# Changing a minibinder against a Streptomyces peptidase inhibitor

The target is a Streptomyces protein of peptidase inhibitor family I36, or possibly one domain of it.

Target sequence: MRIRTLASLAAIGTAVALTTPTPTLAAEAPRHCVVDLSQGPAAQPVCVTSFTAAIARATGGRVIDAPADPAKALKDRKLADRIYNSPGGAPPLAKADGPRPAAMAAADSGGVIVATFFEHWNYQGSSLTFTAPAKCKDDGGWDWGYSTLKYNDAVSSFFTAGNCHVELFEDTYFKGAHAYYENAVPRLTVMNDAASSIRLH

Starting minibinder sequence: MREYTEEEREFIEKLFKVAKEKAEKFPPEEREDALKELRPFQKHRDKQGPGFFRLLAKTFGISEEELGIDDYEKFKKFFKQ

Predicted structure:
Amino acid sequence: MRIRTLASLAAIGTAVALTTPTPTLAAEAPRHCVVDLSQGPAAQPVCVTSFTAAIARATGGRVIDAPADPAKALKDRKLADRIYNSPGGAPPLAKADGPRPAAMAAADSGGVIVATFFEHWNYQGSSLTFTAPAKCKDDGGWDWGYSTLKYNDAVSSFFTAGNCHVELFEDTYFKGAHAYYENAVPRLTVMNDAASSIRLH
Amino acid sequence: MREYTEEEREFIEKLFKVAKEKAEKFPPEEREDALKELRPFQKHRDKQGPGFFRLLAKTFGISEEELGIDDYEKFKKFFKQ
Repeated sequence: MRIRTLASLAAIGTAVALTTPTPTLAAEAPRHCVVDLSQGPAAQPVCVTSFTAAIARATGGRVIDAPADPAKALKDRKLADRIYNSPGGAPPLAKADGPRPAAMAAADSGGVIVATFFEHWNYQGSSLTFTAPAKCKDDGGWDWGYSTLKYNDAVSSFFTAGNCHVELFEDTYFKGAHAYYENAVPRLTVMNDAASSIRLH
Repeated sequence: MREYTEEEREFIEKLFKVAKEKAEKFPPEEREDALKELRPFQKHRDKQGPGFFRLLAKTFGISEEELGIDDYEKFKKFFKQ
């Protein structure tokens, strides 16, 4: 947490008290980031300023109007289905050899949303949305992984999609204590603020 | 999946029983969430990794005495890592 000190100079001849404000620990603004897991488990996140913008990026422009409050989006079944019921693992028609329009090429970068992780309980705070080229197979193995959740990626809740189930690991690179979760979790207890890497099954 | 001996399975089921008893004593606003989290963990007990049972015991405040000191010593490997 960074401390920002504001120094104030007193005006001469006024009753204004000479106070330096007690430094207040400034909370960082929520960040909303997207990780494209097709680039591997160490893919770098791309961060934007709102959940709405993160979902627009994650869906390749298919959904540009998600509510800014993620809890509102996730509790409305129709909105959640629009955001998280991405088309199956088939790639965009890009494997046809024809060129695509530049706008559609930018929109096709999103892939399938497989999970969104949140800093606080009940889908609040900073978010990290994962996309992948295909849904999870859910066949006893794992499909995707993210090797390093950084300190500012603390996880207290998550939502899953794309037929994926989340496994949280205490340490980076899929090490340490770990827990498998069948469903979305609005309030982590066992692994609350403990996850440093994940697998998606 | 992890393969457990019959004795290990019985101990794991005891651990979940104690965790549920502890969760029933949580404040009302936490109780339902704790029980909802435990149910899938128990269903998928074979998928939980090393150290999971340590974290489970810590989260629910489960003591060695509540598990039985003999059982705790016998299965203490579940609480490492």

All the structures and binding effects here come from computation rather than measurement, so they may be mistaken.

## The site

The 81-residue binder sits against a target strand running through His178, Ala179, Tyr180 and Tyr181, and against the neighboring loops. From the binder's second helix, Glu37 hydrogen-bonds to target Thr189, while Phe41 rests on target Ala179, Tyr181 and Val190. The binder's following loop runs along the strand, and its third helix brings Phe52 against target Ala179 and Val190. Salt bridges link binder Glu30, Lys43 and Arg54 to target Arg187, Glu182 and Glu170, respectively.

Each trial modifies the best design so far and is compared with it.

## Trial 1: Glu37Leu and Phe41Trp

Glu37Leu with Phe41Trp is strongly disfavored by the calculation. Leucine cannot reproduce Glu37's hydrogen bonds to target Thr189, and tryptophan may be too bulky for Phe41's place against target Ala179, Tyr181 and Val190. The variant cannot be placed reliably on the target, so both explanations are inferences.

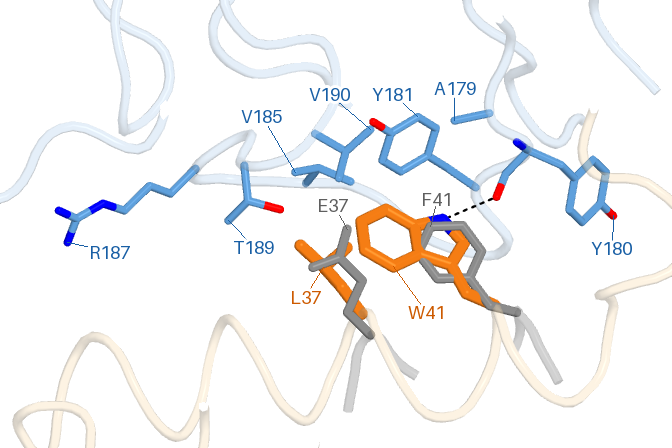
Glu37Leu and Phe41Trp near target Ala179, Tyr181, Thr189 and Val190, with old side chains in gray, new ones in orange and target residues in blue. These views use one predicted model apiece and draw its polar contacts as dashes; the text follows the consensus of the predictions, so the two can differ.

## Trial 2: Glu37Lys and Arg54Tyr

Combining Glu37Lys and Arg54Tyr gives a much poorer predicted binder, with no dependable docked arrangement. Lysine puts a positively charged hydrogen-bond donor where an acceptor meets target Thr189. In the third helix, tyrosine lacks the charge for Arg54's salt bridge to target Glu170. Either loss could be responsible.

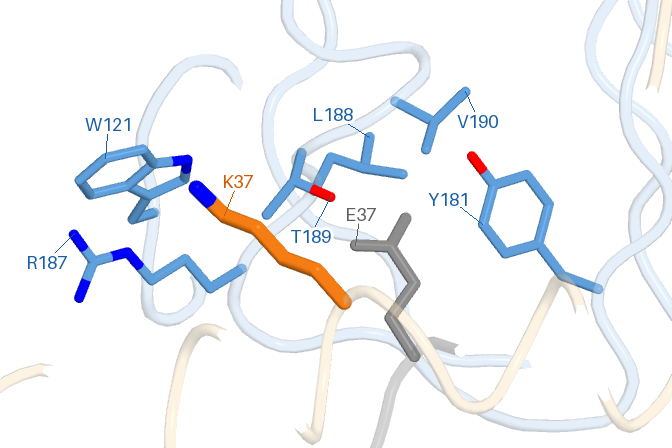
Glu37Lys, overlaid on the earlier design's pose, near target Tyr181, Arg187, Thr189 and Val190.

## Trial 3: Gly49Phe and Arg54Tyr

With Gly49Phe and Arg54Tyr, the modelled interaction gets far weaker. Gly49, in the binder's loop, shares a backbone-to-backbone hydrogen bond with target His178, and glycine allows backbone angles that other residues resist. Phenylalanine may distort that approach while tyrosine gives up the bridge to target Glu170, though the variant's position is too uncertain to tell.

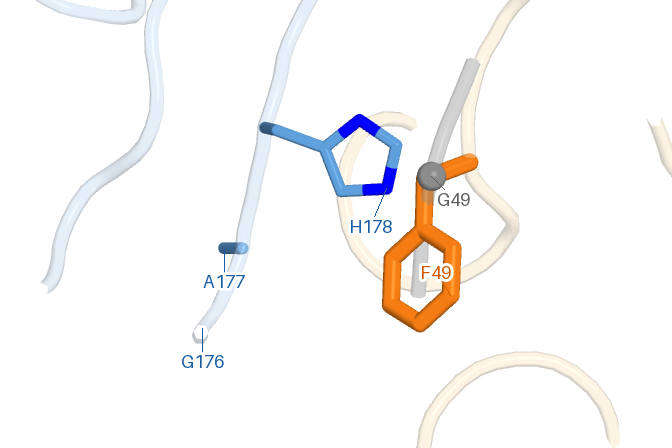
Gly49Phe beside target Gly176, Ala177 and His178.

## Trial 4: Lys47Leu and Pro50Leu

Lys47Leu and Pro50Leu make a far poorer predicted binder, whose placement is unresolved. Originally, loop residue Lys47 lies against target Tyr180, and Pro50 starts the third helix against target His178. Branched leucine may fit these rings less well, and losing proline may loosen the start of the helix.

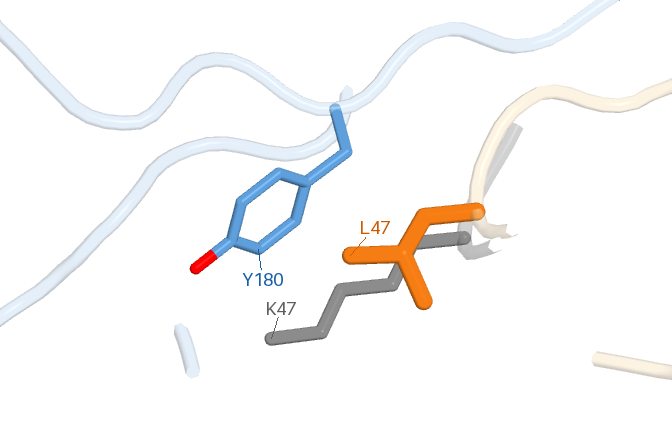
Lys47Leu beside target Tyr180.

## Trial 5: Lys43Glu and Gly49Pro

The pairing of Lys43Glu and Gly49Pro is heavily disfavored by the calculation. Lys43's salt bridge from the second helix to target Glu182 would become a meeting of like charges. Proline, rigid and without a backbone NH, could disrupt Gly49's bond to target His178. No trustworthy complex emerges to check either idea.

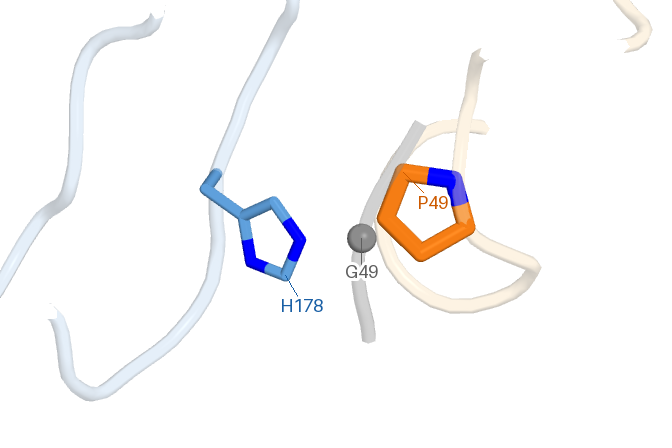
Gly49Pro beside target His178.

## Trial 6: Gly51Gln and Phe52Gln

After Gly51Gln and Phe52Gln, the modelled interaction is much weaker and its geometry uncertain. In the third helix, Gly51 only grazes target Ala177, while Phe52 covers target Ala179 and Val190. Polar glutamines plausibly suit this nonpolar surface badly, since burying an amide without a partner is costly.

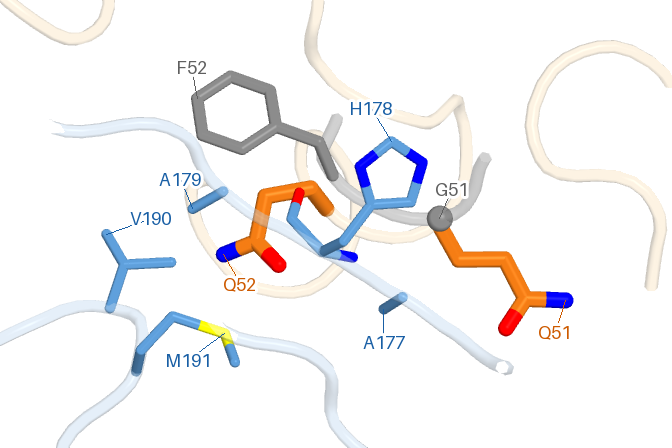
Gly51Gln and Phe52Gln near target Ala177, Ala179, Val190 and Met191.

## Trial 7: Pro40His and Phe52Tyr

Pro40His plus Phe52Tyr yields a much poorer predicted binder that finds no reliable position. Pro40, in the second helix, has only a glancing contact with target Glu182, and histidine might crowd that spot. Alternatively, tyrosine's added hydroxyl may be unwelcome where Phe52 meets target Ala179 and Val190.

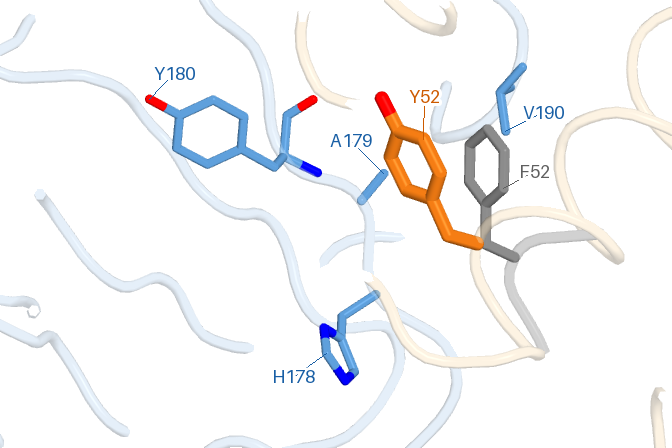
Phe52Tyr, overlaid on the earlier design's pose, near target His178, Ala179, Tyr180 and Val190.

## Trial 8: Glu37Lys and Gln81Lys

Glu37Lys with Gln81Lys is sharply disfavored by the calculation, leaving the binding mode undefined. Gln81, the binder's last residue, merely brushes target Gly176 and Ala177. Suspicion therefore falls on losing Glu37's hydrogen bonds to target Thr189, although that change is not tested alone. The starting design remains the best design so far.

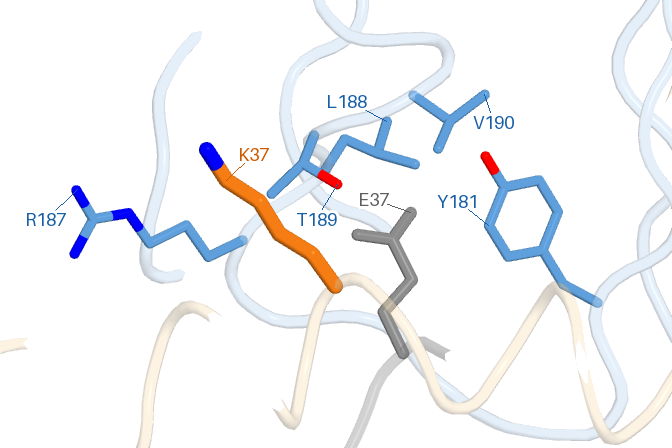
Glu37Lys, overlaid on the earlier design's pose, beside target Tyr181 and Arg187 through Val190.

## Trial 9: Asp33Pro and Gln81Tyr

Asp33Pro with Gln81Tyr is favored by the calculation. In the second helix, Asp33 hardly reaches target Arg187, whereas Pro33 nestles against it, and binder Glu29 gains a backbone hydrogen bond with the same arginine. Tyr81 makes no lasting contact in place of glutamine's faint ones.

Arginine has a hydrocarbon stem that can suit a proline ring, making Pro33 the likelier contributor, though the trial does not separate the changes. Both are carried forward.

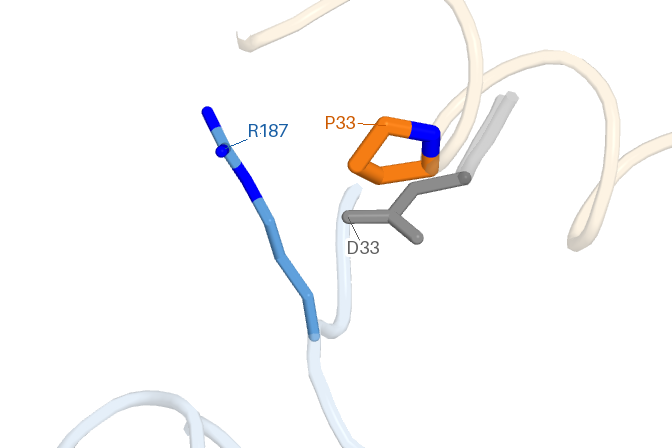
Asp33Pro beside target Arg187.

## Trial 10: Pro40Asn and Lys47Arg

With Pro40Asn and Lys47Arg, the modelled interaction gets stronger. Where Pro40 skims target Glu182, Asn40 hydrogen-bonds to the backbone of target Tyr180 and Glu182 and leans on Tyr181. Arg47 keeps lysine's contact with target Tyr180 and adds a hydrogen bond to target His201.

Elsewhere, binder Glu37 settles against target Tyr181. At target Arg187, binder Glu30 regains the salt bridge seen at the start, while Glu29 loses its hydrogen bond.

Asparagine's amide both donates and accepts hydrogen bonds, which probably suits exposed backbone, and arginine extends polar groups farther than lysine. Either or both may help, and both join the best design so far.

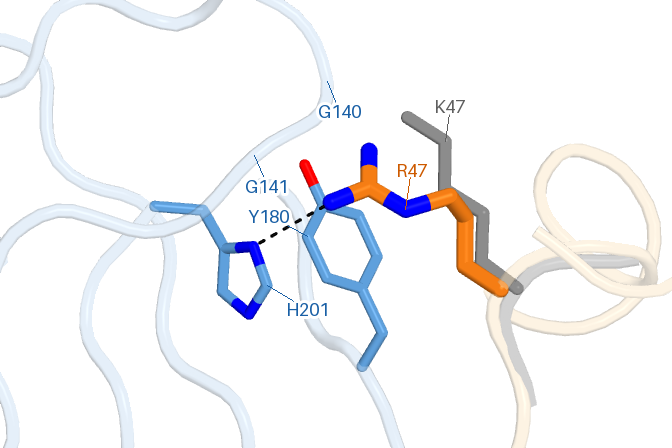
Lys47Arg among target Gly140, Gly141, Tyr180 and His201.

## Trial 11: Arg47Gln and Glu64Tyr

Arg47Gln and Glu64Tyr produce a poorer predicted binder. Gln47 still lies against target Tyr180 but lacks the bond to His201, perhaps because it is too short. Binder loop position 64 has no consistent target contact before or after. A new salt bridge from binder Glu29 to target Arg187 does not make up the difference, and both changes are dropped.

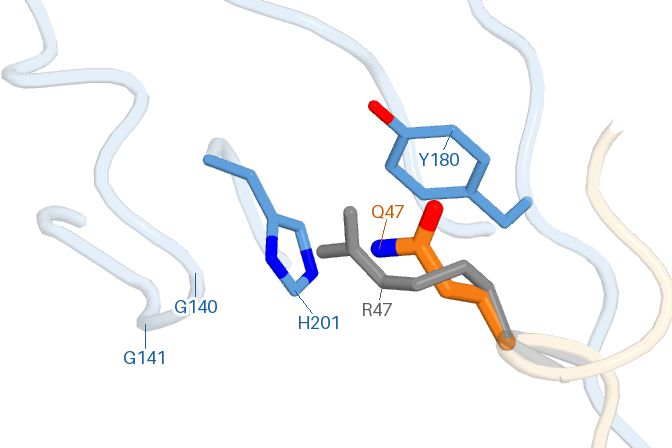
Arg47Gln among target Gly140, Gly141, Tyr180 and His201.

## Trial 12: Ala34Gln and Gly51Phe

Introducing Ala34Gln and Gly51Phe weakens the modelled interaction. Both turn marginal contacts into closer ones, Gln34 in the second helix with target Thr189 and Phe51 with target Ala177. Binder Gln48 and Phe52 also gain contact with target Ala179 and His178, respectively, while binder Thr59 loses touch with target Thr189.

The contacts do not readily explain the result, though extra bulk may shift the fit. Neither change is kept.

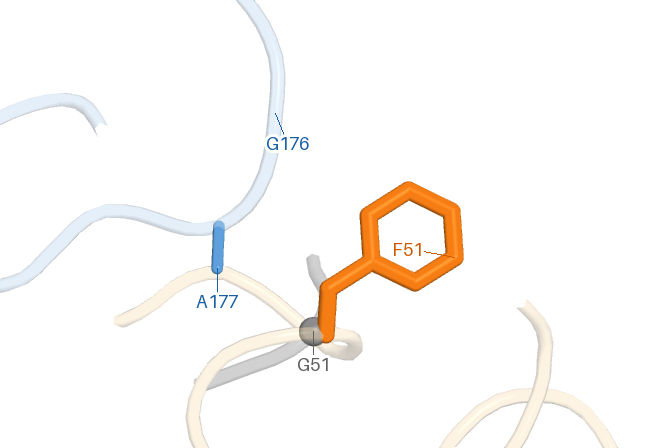
Gly51Phe beside target Gly176 and Ala177.

## Trial 13: Glu37Asp and Glu64Lys

Glu37Asp and Glu64Lys leave predicted binding about the same. By now Glu37 hydrogen-bonds to target Tyr181 and the Val190 backbone as well as to Thr189. The shorter Asp37 retains only the Thr189 contacts, and binder position 64 stays unengaged. Binder Glu29 gains a backbone hydrogen bond with target Arg187, while binder Phe41 loses contact with target Ala179.

Set beside the leucine and lysine variants, this suggests that a carboxylate at target Thr189 matters more than side-chain length. The best design so far is unchanged.

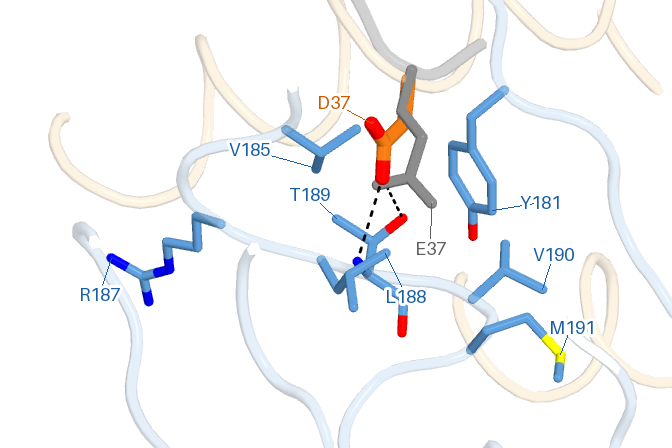
Glu37Asp near target Tyr181, Arg187, Thr189 and Val190.

## Trial 14: Arg2Tyr and Phe52Leu

Arg2Tyr and Phe52Leu produce a better predicted binder. Near the binder's N-terminus, Arg2 has no stable partner on the target, but Tyr2 lies against target His178 and hydrogen-bonds to it. Leu52 keeps phenylalanine's contact with target Ala179 and trades Val190 for Met191, while binder Glu37 now presses against target Val190.

Tyrosine offers histidine both a ring and a hydroxyl. Leucine, unlike the glutamine and tyrosine tried at position 52, is wholly nonpolar, which may explain why it is accommodated. The credit cannot be divided, and both changes are carried forward.

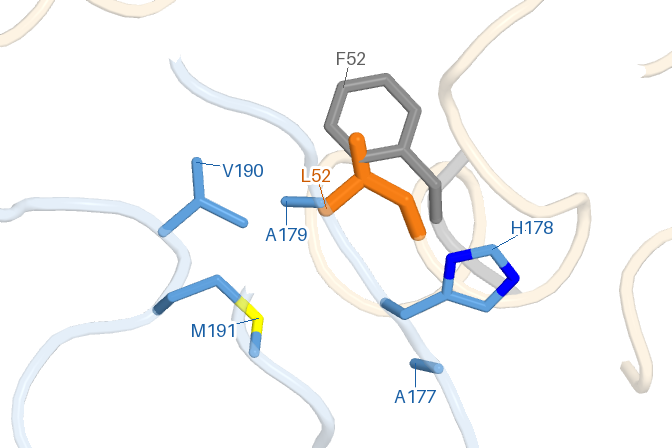
Phe52Leu near target Ala179, Val190 and Met191.

## Trial 15: Gly51Ser and Lys58Leu

Together, Gly51Ser and Lys58Leu are strongly disfavored by the calculation. Ser51 meets target Ala177 more fully than glycine does, while position 58, also in the third helix, has no persistent target contact either way. However, binder Gly49 loses its backbone bond to target His178, and binder Arg54 loses its bridge to target Glu170.

Any side chain at position 51 may disturb how this helix sits. Size alone is not the explanation, since the phenylalanine variant suffers less, and Lys58Leu may contribute. Both changes are discarded.

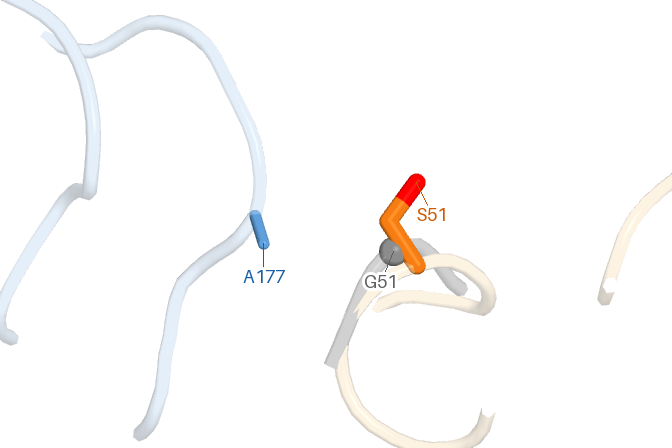
Gly51Ser beside target Ala177.

## The final design

The overall best comes from trial 14 and carries Arg2Tyr, Asp33Pro, Pro40Asn, Lys47Arg, Phe52Leu and Gln81Tyr. It is a far better predicted binder than the starting design, and its interface is modelled with confidence.

Final sequence: MYEYTEEEREFIEKLFKVAKEKAEKFPPEEREPALKELRNFQKHRDRQGPGLFRLLAKTFGISEEELGIDDYEKFKKFFKY

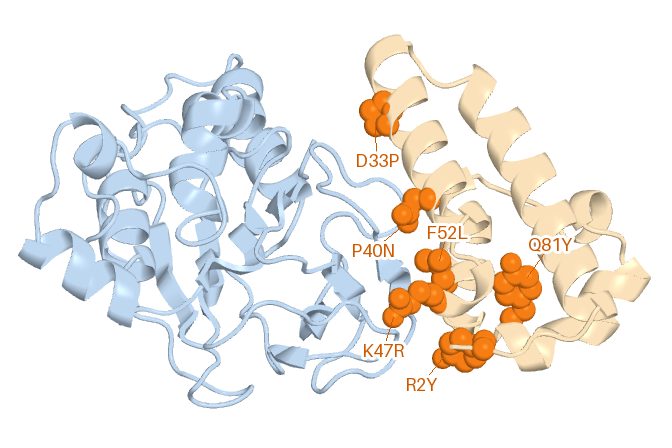
The whole final complex, with the target in pale blue, the binder in pale orange and side chains that differ from the start as orange spheres.

## What this target wants from a binder

The predictions favor a binder that hydrogen-bonds along the backbone of target His178 through Glu182, here using the amides of Asn40 and Gln48 and the backbone of Gly49. They also favor a carboxylate at binder position 37 for target Thr189, and nonpolar side chains, Phe41 and Leu52, over target Ala179, Val190 and Met191.

Around that center, the preferred design has a long arginine at 47 reaching target His201, a tyrosine at 2 against target His178 and a proline at 33 against target Arg187. It retains the salt bridges of binder Glu30, Lys43 and Arg54.

The calculations argue against leucine or lysine at binder position 37, polar groups at 52, replacing Gly49 or Gly51, and giving up the positive charges at 43 and 54. Because every change comes paired with another, these preferences are inferences. Across the trials, the predictions favor additions that preserve the backbone pairing and suit the local chemistry over added bulk alone.